The target was the bacterial addiction module antidote protein of the HigA family.

Target sequence: MPRLRTHPGEVLAEEFMKPLELSARALGEALGVPGNRLTDIIRQRRDVSADTAIRLGRYFGTDPRFWLNLQAAYDLSQAENAHDYSVLPTRDNRAA

Starting nanobody (VHH) sequence, numbered sequentially along the chain: EVQLVESGGGLVQPGGSLRLSCAASGFALSNAGSAWYRQAPGKGRELVAGITRIDGTRYADSVKGRFTISRDNAKNTLYLQMNSLRPEDTAVYYCAALEINPATPILTRHWGQGTLVTVSS

Here is the predicted structure of the unmutated complex.
């Protein structure tokens, strides 16, 4: 089974909020989002959307794609743990 | 090789001022979030001030209005201007940077070795 990648919520909590001593409530207020959006992301119950990635990027000064790439890596790992995609044939391109 | 080198610490009387510098090499501070931390004897390390790549700032409540964080991208240097110093500000001050590669995505946290600030009459 492929290893499950780190959820963006863990990265947000451990690498951004904890070092800056920033609570989920304070961050939610600063981003202008409902209080449970960030709590659900941190508890790994909600994906980081593009809207959230942009807000996080503006607040922390990160490229929003950092958050979206974390989310994409997590989503791919979750899908690969749930299915065996090696059964799908690879397109043959030897005709070129 | 990545280095963060702090300077500007020393002995100062209460009410005085100091300016700390943190020179970075091996990466660009323009690509990092940066911060100053401090550690007083017998205590844990605490955030003093942070600055984002786009100049967003955050301060510990205990230093708001007295300390100012800034960054000079051309000199690749982070600063902490400390005014109205108090004995409670006595600590080793550490520079930190969070270098971010959004494509990989990879985070790398760098620390300096610290500079001592002593505030005493």
């Amino acid at each position: 089974m492929p290893r499950l990648r780190t959820h963006p919520g863990e990265v947000l909590a451990e690498e951004f909020m904890k070092p800056l001593e920033l609570s989920a409530r304070a961050l939610g207020e600063a981003l202008g989002v409902p209080g449970n959006r960030l709590t659900d992301i941190i508890r790994q119950r909600r994906d980081v959307s593009a809207d959230t990635a942009i807000r996080l990027g503006r607040y922390f000064g990160t490229d929003p794609r950092f958050w979206l790439n974390l989310q994409a890596a997590y989503d791919l790992s979750q899908a690969e743990n749930a299915h065996d995609y090696s059964v799908l044939p690879t397109r043959d391109n030897r005709a070129a | 090789e990545v280095q963060l080198v702090e300077s500007g610490g020393g002995l100062v009387q209460p009410g005085g001022s100091l300016r700390l510098s943190c020179a970075a090499s091996g990466f660009a501070l323009s690509n990092a979030g940066s911060a100053w931390y401090r550690q007083a004897p017998g205590k844990g390390r605490e955030l003093v001030a942070g600055i984002t790549r786009i100049d967003g700032t955050r301060y510990a409540d205990s230093v708001k209005g007295r300390f100012t964080i800034s960054r000079d991208n051309a000199k690749n240097t982070l600063y902490l201007q400390m005014n109205s110093l108090r004995p409670e500000d006595t600590a080793v001050y550490y520079c930190a940077a969070l270098e971010i590669n959004p494509a990989t995505p990879i985070l790398t946290r760098h620390w300096g070795q610290g500079t001592l600030v002593t505030v005493s009459s």

All structures and binding outcomes described here were computed by a model, and none was measured.

## Variant 1: p.Ile54Tyr

The mutation p.Ile54Tyr replaced a CDR2 isoleucine that rested against the target's Gly61. If tyrosine took this position, binding was predicted to be far poorer, so the starting sequence remained the working design. The variant could not be placed reliably on the target, leaving no new contacts to interpret. Glycine lets a partner come close to the backbone, and there may have been too little room for an aromatic ring.

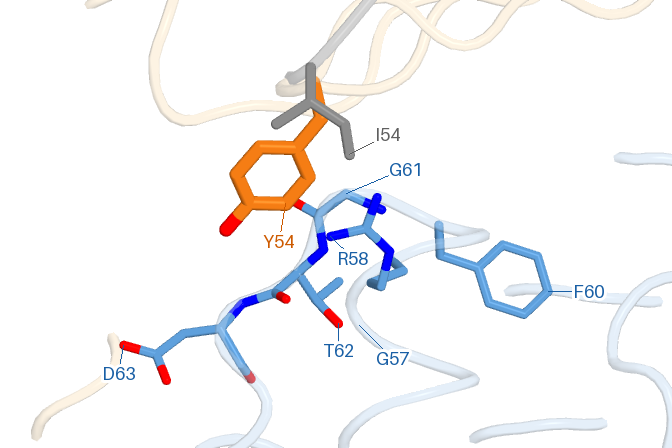
The p.Ile54Tyr variant laid onto the earlier design's pose near target Phe60, Gly61 and Thr62, with the old side chain gray, the new one orange and target residues blue. Each close-up shows one of several predicted models, with close polar atoms joined by dashes; the text follows the consensus of the predictions, so the two can differ.

## Variant 2: p.Pro102Asp

In CDR3, Pro102 lay against the target's Asp63 and Phe66, and its backbone hydrogen-bonded to Asn69. The binder with p.Pro102Asp was predicted to outbind the working design, and the mutation was carried forward. Asp102 stayed against target Asp63 and hydrogen-bonded to its backbone, while the binder's Ala103 took over the bond to Asn69. A carboxylate can accept a bond from a backbone amide, which probably outweighed the cost of bringing two acidic residues together.

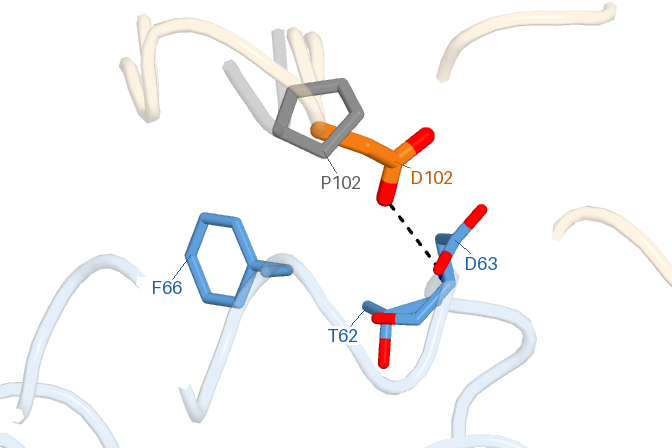
The p.Pro102Asp mutation beside target Thr62, Asp63 and Phe66.

## Variant 3: p.Ala103Ser

The mutation p.Ala103Ser added a hydroxyl to the CDR3 alanine whose backbone bonded to target Asn69. Predicted binding was essentially flat, and alanine was retained. Ser103 only grazed Asn69, which suggested that the hydroxyl found no useful partner and that the backbone bond mattered little.

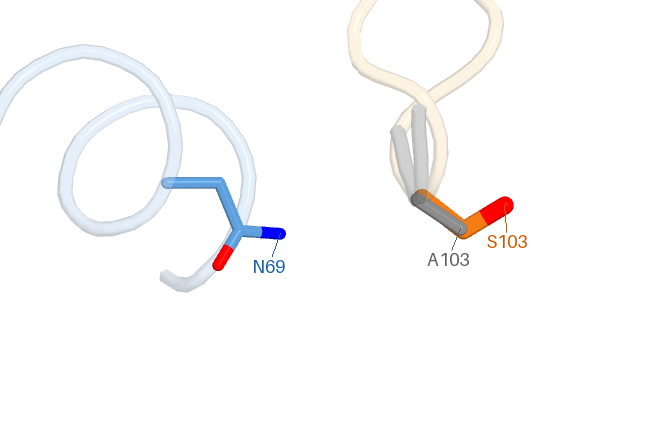
The p.Ala103Ser mutation beside target Asn69.

## Variant 4: p.Arg58Tyr

The binder's Arg58, in CDR2, hydrogen-bonded to the backbone of target Leu20 and Glu21 and leaned on Leu22. Taken alone, p.Arg58Tyr was expected to bind less tightly than the working design, and it was set aside. Tyr58 contacted target Leu20 and Tyr59 and bonded to the Tyr59 backbone. These new contacts apparently did not make up for a reduced hold on the target loop carrying Leu22.

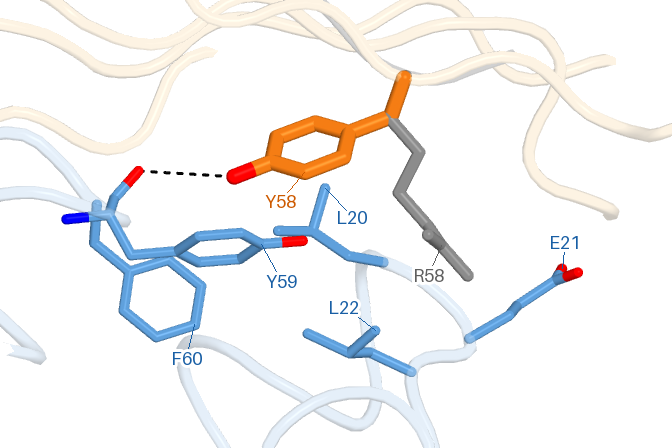
The p.Arg58Tyr mutation with target Leu20, Glu21, Leu22 and Tyr59.

## Variant 5: p.Arg53Ser

Arg53, also in CDR2, donated a hydrogen bond to the backbone of target Gly61. If p.Arg53Ser was made, modelled binding became much poorer, so arginine stayed. No dependable bound structure emerged. Serine may have been too short to stand in for arginine, but there were no contacts against which to check that idea.

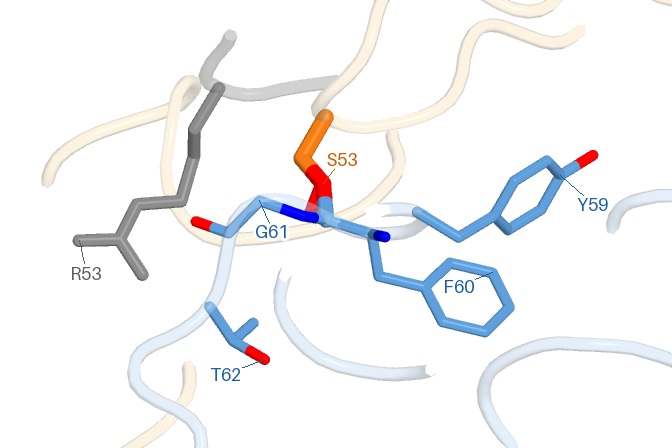
The p.Arg53Ser mutation near target Phe60, Gly61 and Thr62.

## Variant 6: p.Gly56Asn

Gly56 in CDR2 made no consistent contact with the target. The binder with p.Gly56Asn outperformed the working design in predicted binding and took its place.

Asn56 hydrogen-bonded to the backbone of the target's Arg58 and Tyr59 and settled against Tyr59. Nearby, the binder's Thr52 gained packing and a hydrogen bond with target Tyr59, and Arg53 came to rest on target Gly61. The backbone bonds from binder Leu47 to target Glu21 and from binder Ala103 to target Asn69 were lost. The short amide probably helped by fastening CDR2 to exposed backbone at the end of a target helix.

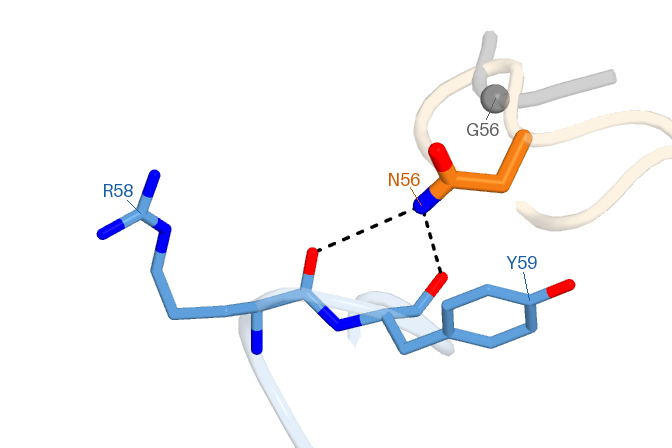
The p.Gly56Asn mutation beside the target's Arg58 and Tyr59.

## Variant 7: p.Ala103Ser with Asn56 present

In the new working design, Ala103 of CDR3 only brushed target Asn69. The computed call for p.Ala103Ser was that binding stayed about level, and the mutation was not kept. Serine touched Asn69 just as lightly, and the binder's Asn56 lost its bond to the backbone of target Arg58. That particular bond therefore seemed dispensable.

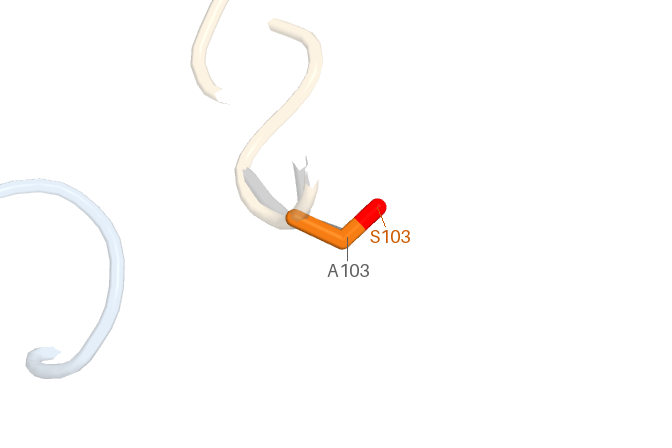
The p.Ala103Ser mutation, with no target residue near enough to be drawn.

## Variant 8: p.Gly33Ile

Gly33 in CDR1 had no lasting contact with the target. On its own, p.Gly33Ile was predicted to tighten binding, and it joined the working design. Ile33 reached the target's Phe16 and Phe60. The binder's Arg53 also exchanged its bond to target Gly61 for a backbone-to-backbone bond with Phe60. The likely benefit was that a branched hydrocarbon side chain covered aromatic surface that glycine had left open.

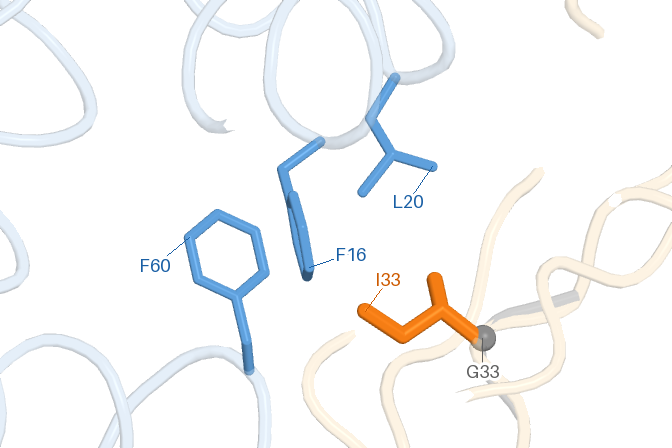
The p.Gly33Ile mutation with target Phe16, Leu20 and Phe60.

## Variant 9: p.Arg53Thr

Arg53 of CDR2 now lay against target Gly61 and paired its backbone with that of Phe60. With p.Arg53Thr, binding was expected to be poorer, and the working design was left unchanged. Thr53 kept the pairing and added hydrogen bonds to the backbone of both target residues. Binder Ile33 gained contact with target Leu20, while binder Asp102 touched target Phe66 and came close to the like charge of Asp63. That repulsion, or the loss of arginine's length and positive charge, may have outweighed the added bonds.

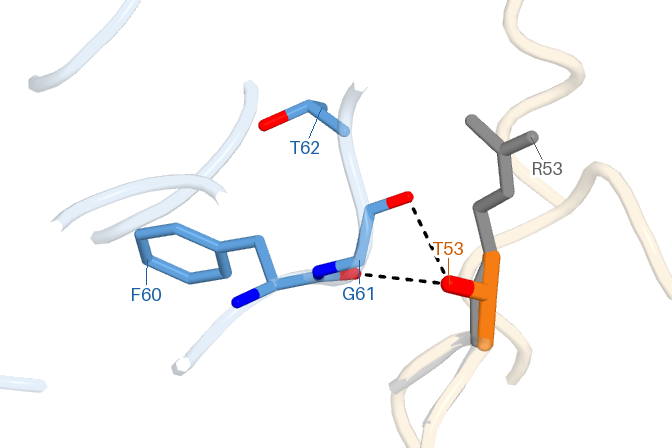
The p.Arg53Thr mutation beside target Phe60, Gly61 and Thr62.

## Variant 10: p.Ile33Ala

The mutation p.Ile33Ala cut the CDR1 side chain touching target Phe16 and Phe60 down to a methyl group. This binder fell far short of the working design in predicted binding and was dropped. Ala33 held no stable contact, and the binder's Arg53 reverted from its bond with target Phe60 to the one with Gly61. The arrangement resembled that seen with glycine, supporting the idea that position 33 needed enough bulk to approach the rings.

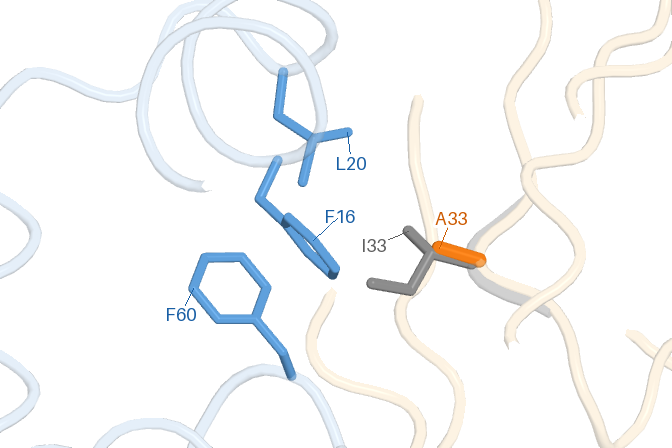
The p.Ile33Ala mutation with target Phe16, Leu20 and Phe60.

## Variant 11: p.Ile100Met

Ile100 in CDR3 sat among the target's Phe16, Thr62 and Phe66. For p.Ile100Met, the prediction was that binding went down, so isoleucine was kept. Met100 still touched Phe16 and Thr62 but lost Phe66, and the binder's Asp102 lost its bond to the backbone of target Asp63. Both side chains are hydrophobic, so shape probably mattered: compact, branched isoleucine seemed to fit better than flexible methionine.

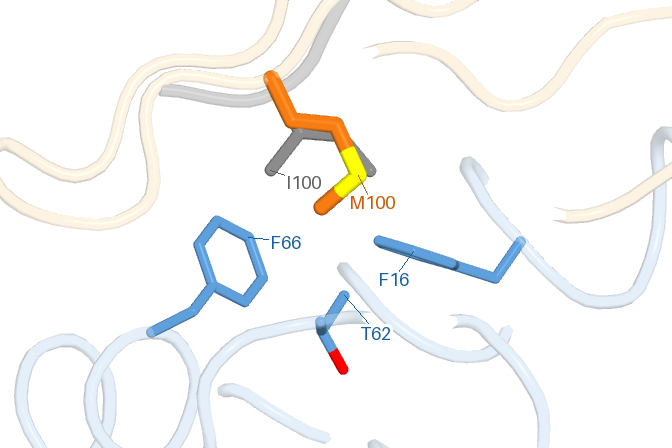
The p.Ile100Met mutation among target Phe16, Thr62 and Phe66.

## Variant 12: p.Ala103Val

The mutation p.Ala103Val enlarged the CDR3 residue that skimmed target Asn69. Taken alone, the variant was modelled to bind about as tightly as the working design and was not adopted. Val103 bonded to Asn69 through its backbone, and binder Asp102 gained a backbone-to-backbone bond with target Phe66. Neither involved the valine side chain, consistent with a position where the side chain contributed little.

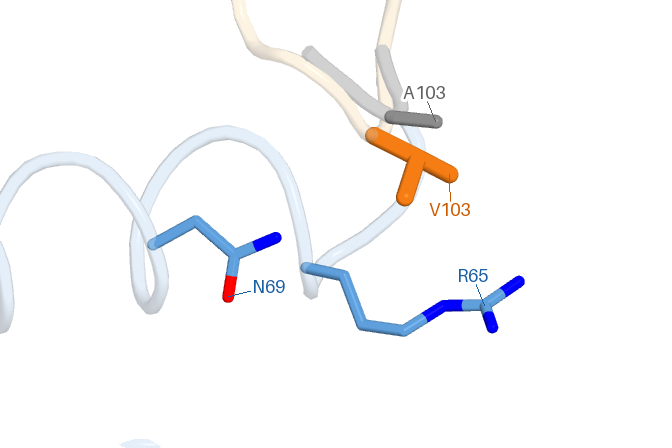
The p.Ala103Val mutation near target Arg65 and Asn69.

## Variant 13: p.Arg58Ile

The binder's Arg58 bonded from CDR2 to the backbone of target Leu20 and Glu21 and lay across Leu20 and Leu22. If p.Arg58Ile was made, predicted binding was comparable, and arginine remained. Ile58 gave up the hydrogen bonds but kept contact with both leucines. Since tyrosine had lost Leu22 and fared worse, nonpolar contact with this pair probably counted for more than arginine's charge or bonds.

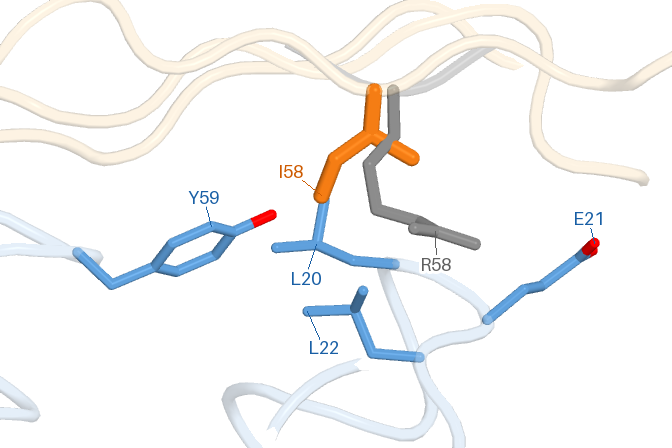
The p.Arg58Ile mutation with target Leu20, Glu21 and Leu22.

## Variant 14: p.Leu107Ile

Leu107 in CDR3 contacted the target's Glu15, Phe16 and Phe66. The binder with p.Leu107Ile roughly matched the working design in computed binding and did not replace it. Ile107 retained Glu15 and Phe66 but no longer reached Phe16. The loss may have cost little because the binder's Ile33 and Ile100 also covered that ring.

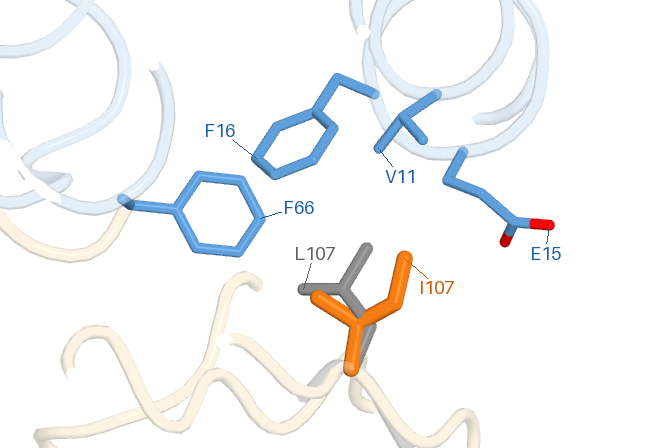
The p.Leu107Ile mutation beside target Glu15, Phe16 and Phe66.

## Variant 15: p.Leu107Trp

The mutation p.Leu107Trp put a large indole in place of the same leucine, which touched target Glu15, Phe16 and Phe66. The predicted call was little change in binding, and leucine stayed. Trp107 kept Glu15 and Phe66, left Phe16, and extended to target Val11 and Leu70, while binder Ile100 lost contact with target Thr62. The site appeared roomy, with gains and losses roughly cancelling.

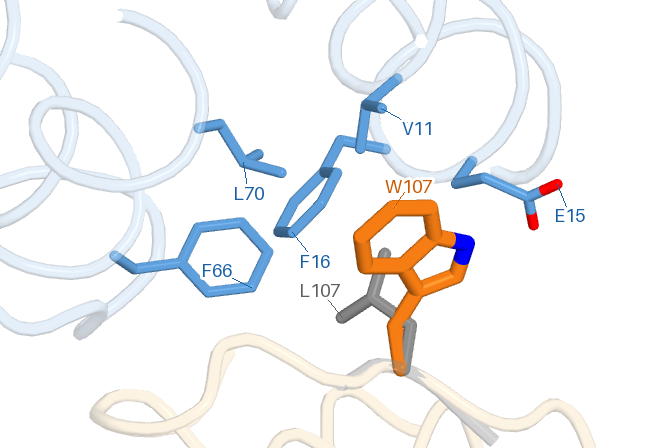
The p.Leu107Trp mutation with target Val11, Glu15, Phe16, Phe66 and Leu70.

## Variant 16: p.Asp102Tyr

Asp102 in CDR3 rested on target Asp63 and hydrogen-bonded to its backbone. By itself, p.Asp102Tyr was expected to weaken binding, and it was not carried forward. Tyr102 lay against target Asp63 and Phe66 without that bond. Binder Arg53 regained its bond to target Gly61, and binder Ile100 lost target Thr62. Proline and tyrosine both offered packing here and both trailed aspartate, which pointed to the bond with the Asp63 backbone as the useful feature.

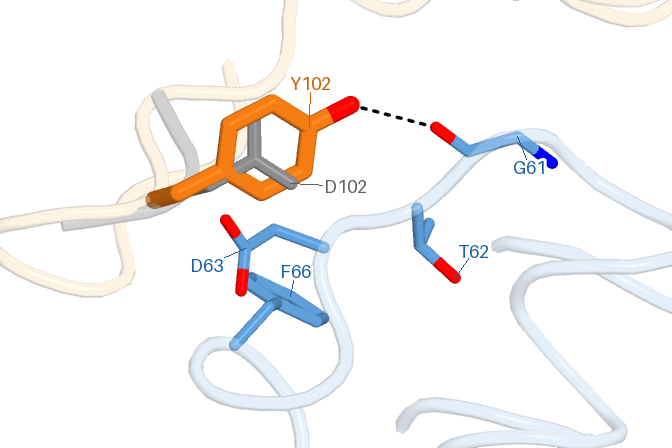
The p.Asp102Tyr mutation near target Thr62, Asp63 and Phe66.

## Variant 17: p.Thr52Phe

Thr52 in CDR2 touched target Tyr59 and Phe60 and hydrogen-bonded to the Tyr59 backbone. If p.Thr52Phe was introduced, binding was predicted to be poorer, so threonine was retained. Phe52 touched both residues and also target Leu20, but had no hydroxyl to make the bond. Binder Asn56 lost its packing against Tyr59, although framework Leu47 recovered its backbone bond to target Glu21. The ring probably disturbed a close polar fit that extra hydrophobic contact could not replace.

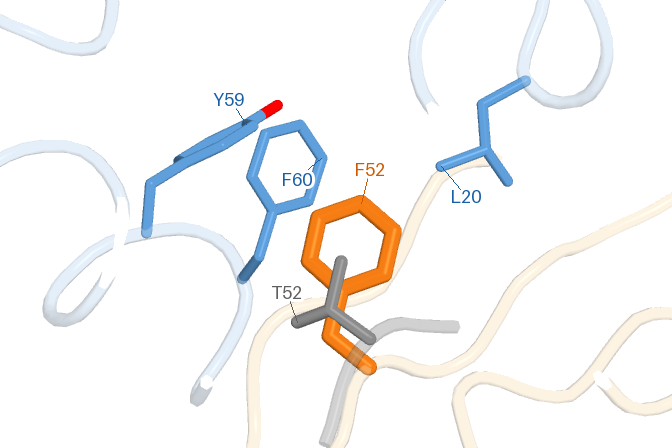
The p.Thr52Phe mutation with target Leu20, Tyr59 and Phe60.

## Variant 18: p.Arg53Tyr

The mutation p.Arg53Tyr replaced the CDR2 arginine that lay on target Gly61 and shared a backbone bond with Phe60. This binder was predicted to underperform the working design by a wide margin and was discarded. Tyr53 contacted target Gly61 and Thr62 and bonded to their backbone, but the Phe60 pairing disappeared.

Elsewhere, binder Thr52 lost its packing against target Tyr59, and binder Arg58 its packing against target Leu20. Binder Asp102 lost its bond to target Asp63 and sat near that residue's negative charge. Threonine at position 53 had also brought these acids together, so arginine may have helped to position Asp102 or offset its charge.

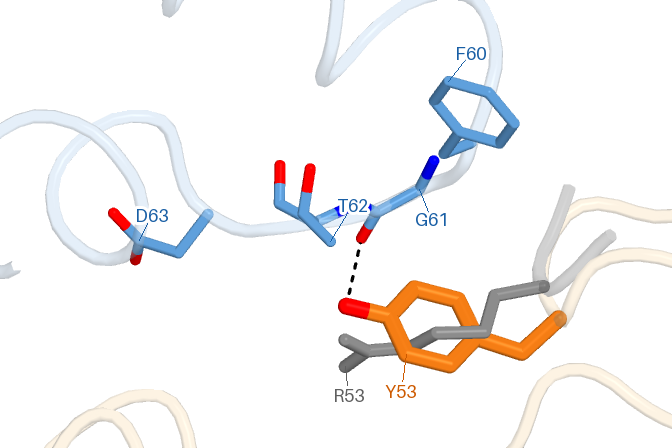
The p.Arg53Tyr mutation beside target Phe60, Gly61, Thr62 and Asp63.

## Variant 19: p.Ile33Val

The mutation p.Ile33Val removed one carbon from the CDR1 side chain resting on target Phe16 and Phe60. Taken alone, it was expected to bind about as tightly as the working design, which kept isoleucine. Val33 made only glancing contact with target Phe16, Leu20 and Phe60, and binder Arg53 added a bond to the backbone of target Gly61. Such light contacts did not fully explain why valine fared so much better than alanine, though partly filling the space may have sufficed.

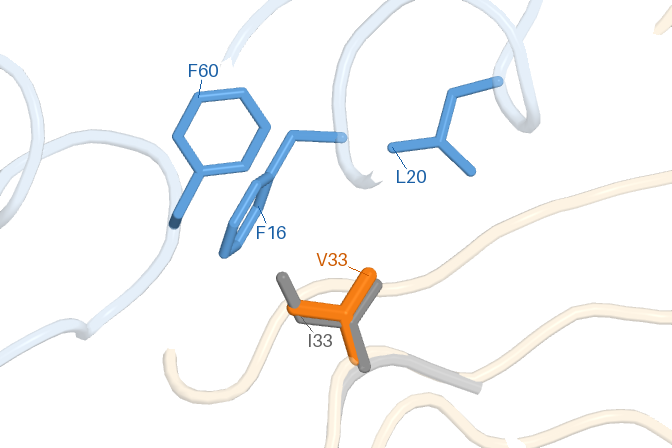
The p.Ile33Val mutation with target Phe16, Leu20 and Phe60.

## The final design and what the predictions favored

The best design overall combined p.Gly33Ile, p.Gly56Asn and p.Pro102Asp. It was predicted to bind far better than the starting nanobody, and its interface was modelled with confidence.

Final sequence: EVQLVESGGGLVQPGGSLRLSCAASGFALSNAISAWYRQAPGKGRELVAGITRIDNTRYADSVKGRFTISRDNAKNTLYLQMNSLRPEDTAVYYCAALEINDATPILTRHWGQGTLVTVSS

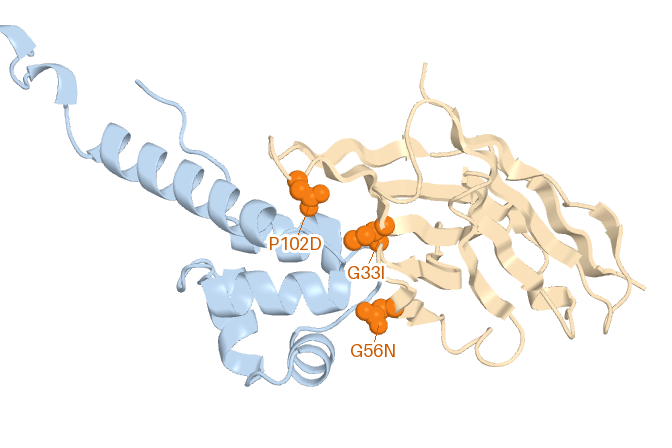
The whole final complex, with the target pale blue, the binder pale orange and the side chains that differ from the start shown as orange spheres.

The predictions favored branched hydrophobic side chains over the target's Phe16, Phe60 and Phe66: isoleucine or valine at binder position 33, and isoleucine rather than methionine at 100. Along the target backbone from Tyr59 to Asp63, they favored compact polar partners, namely the binder's Thr52, Asn56 and Asp102, together with Arg53, which outranked every replacement tried, and Ile54.

Binder position 58 accepted arginine or isoleucine, both of which covered target Leu20 and Leu22. Position 107 tolerated hydrophobic side chains of different sizes, and 103 was indifferent among the small residues tried. The binder's Tyr37, Leu47, Leu98, Pro105 and Arg109 also contacted the target, the last through a salt bridge with Glu15, but they were never varied.

The predictions disfavored glycine or alanine at binder position 33, short side chains at 53, and the aromatic residues tried at 52, 53, 54, 58 and 102. Overall, they favored a binder that covered the target's aromatic patch and hydrogen-bonded to the neighboring backbone without crowding it.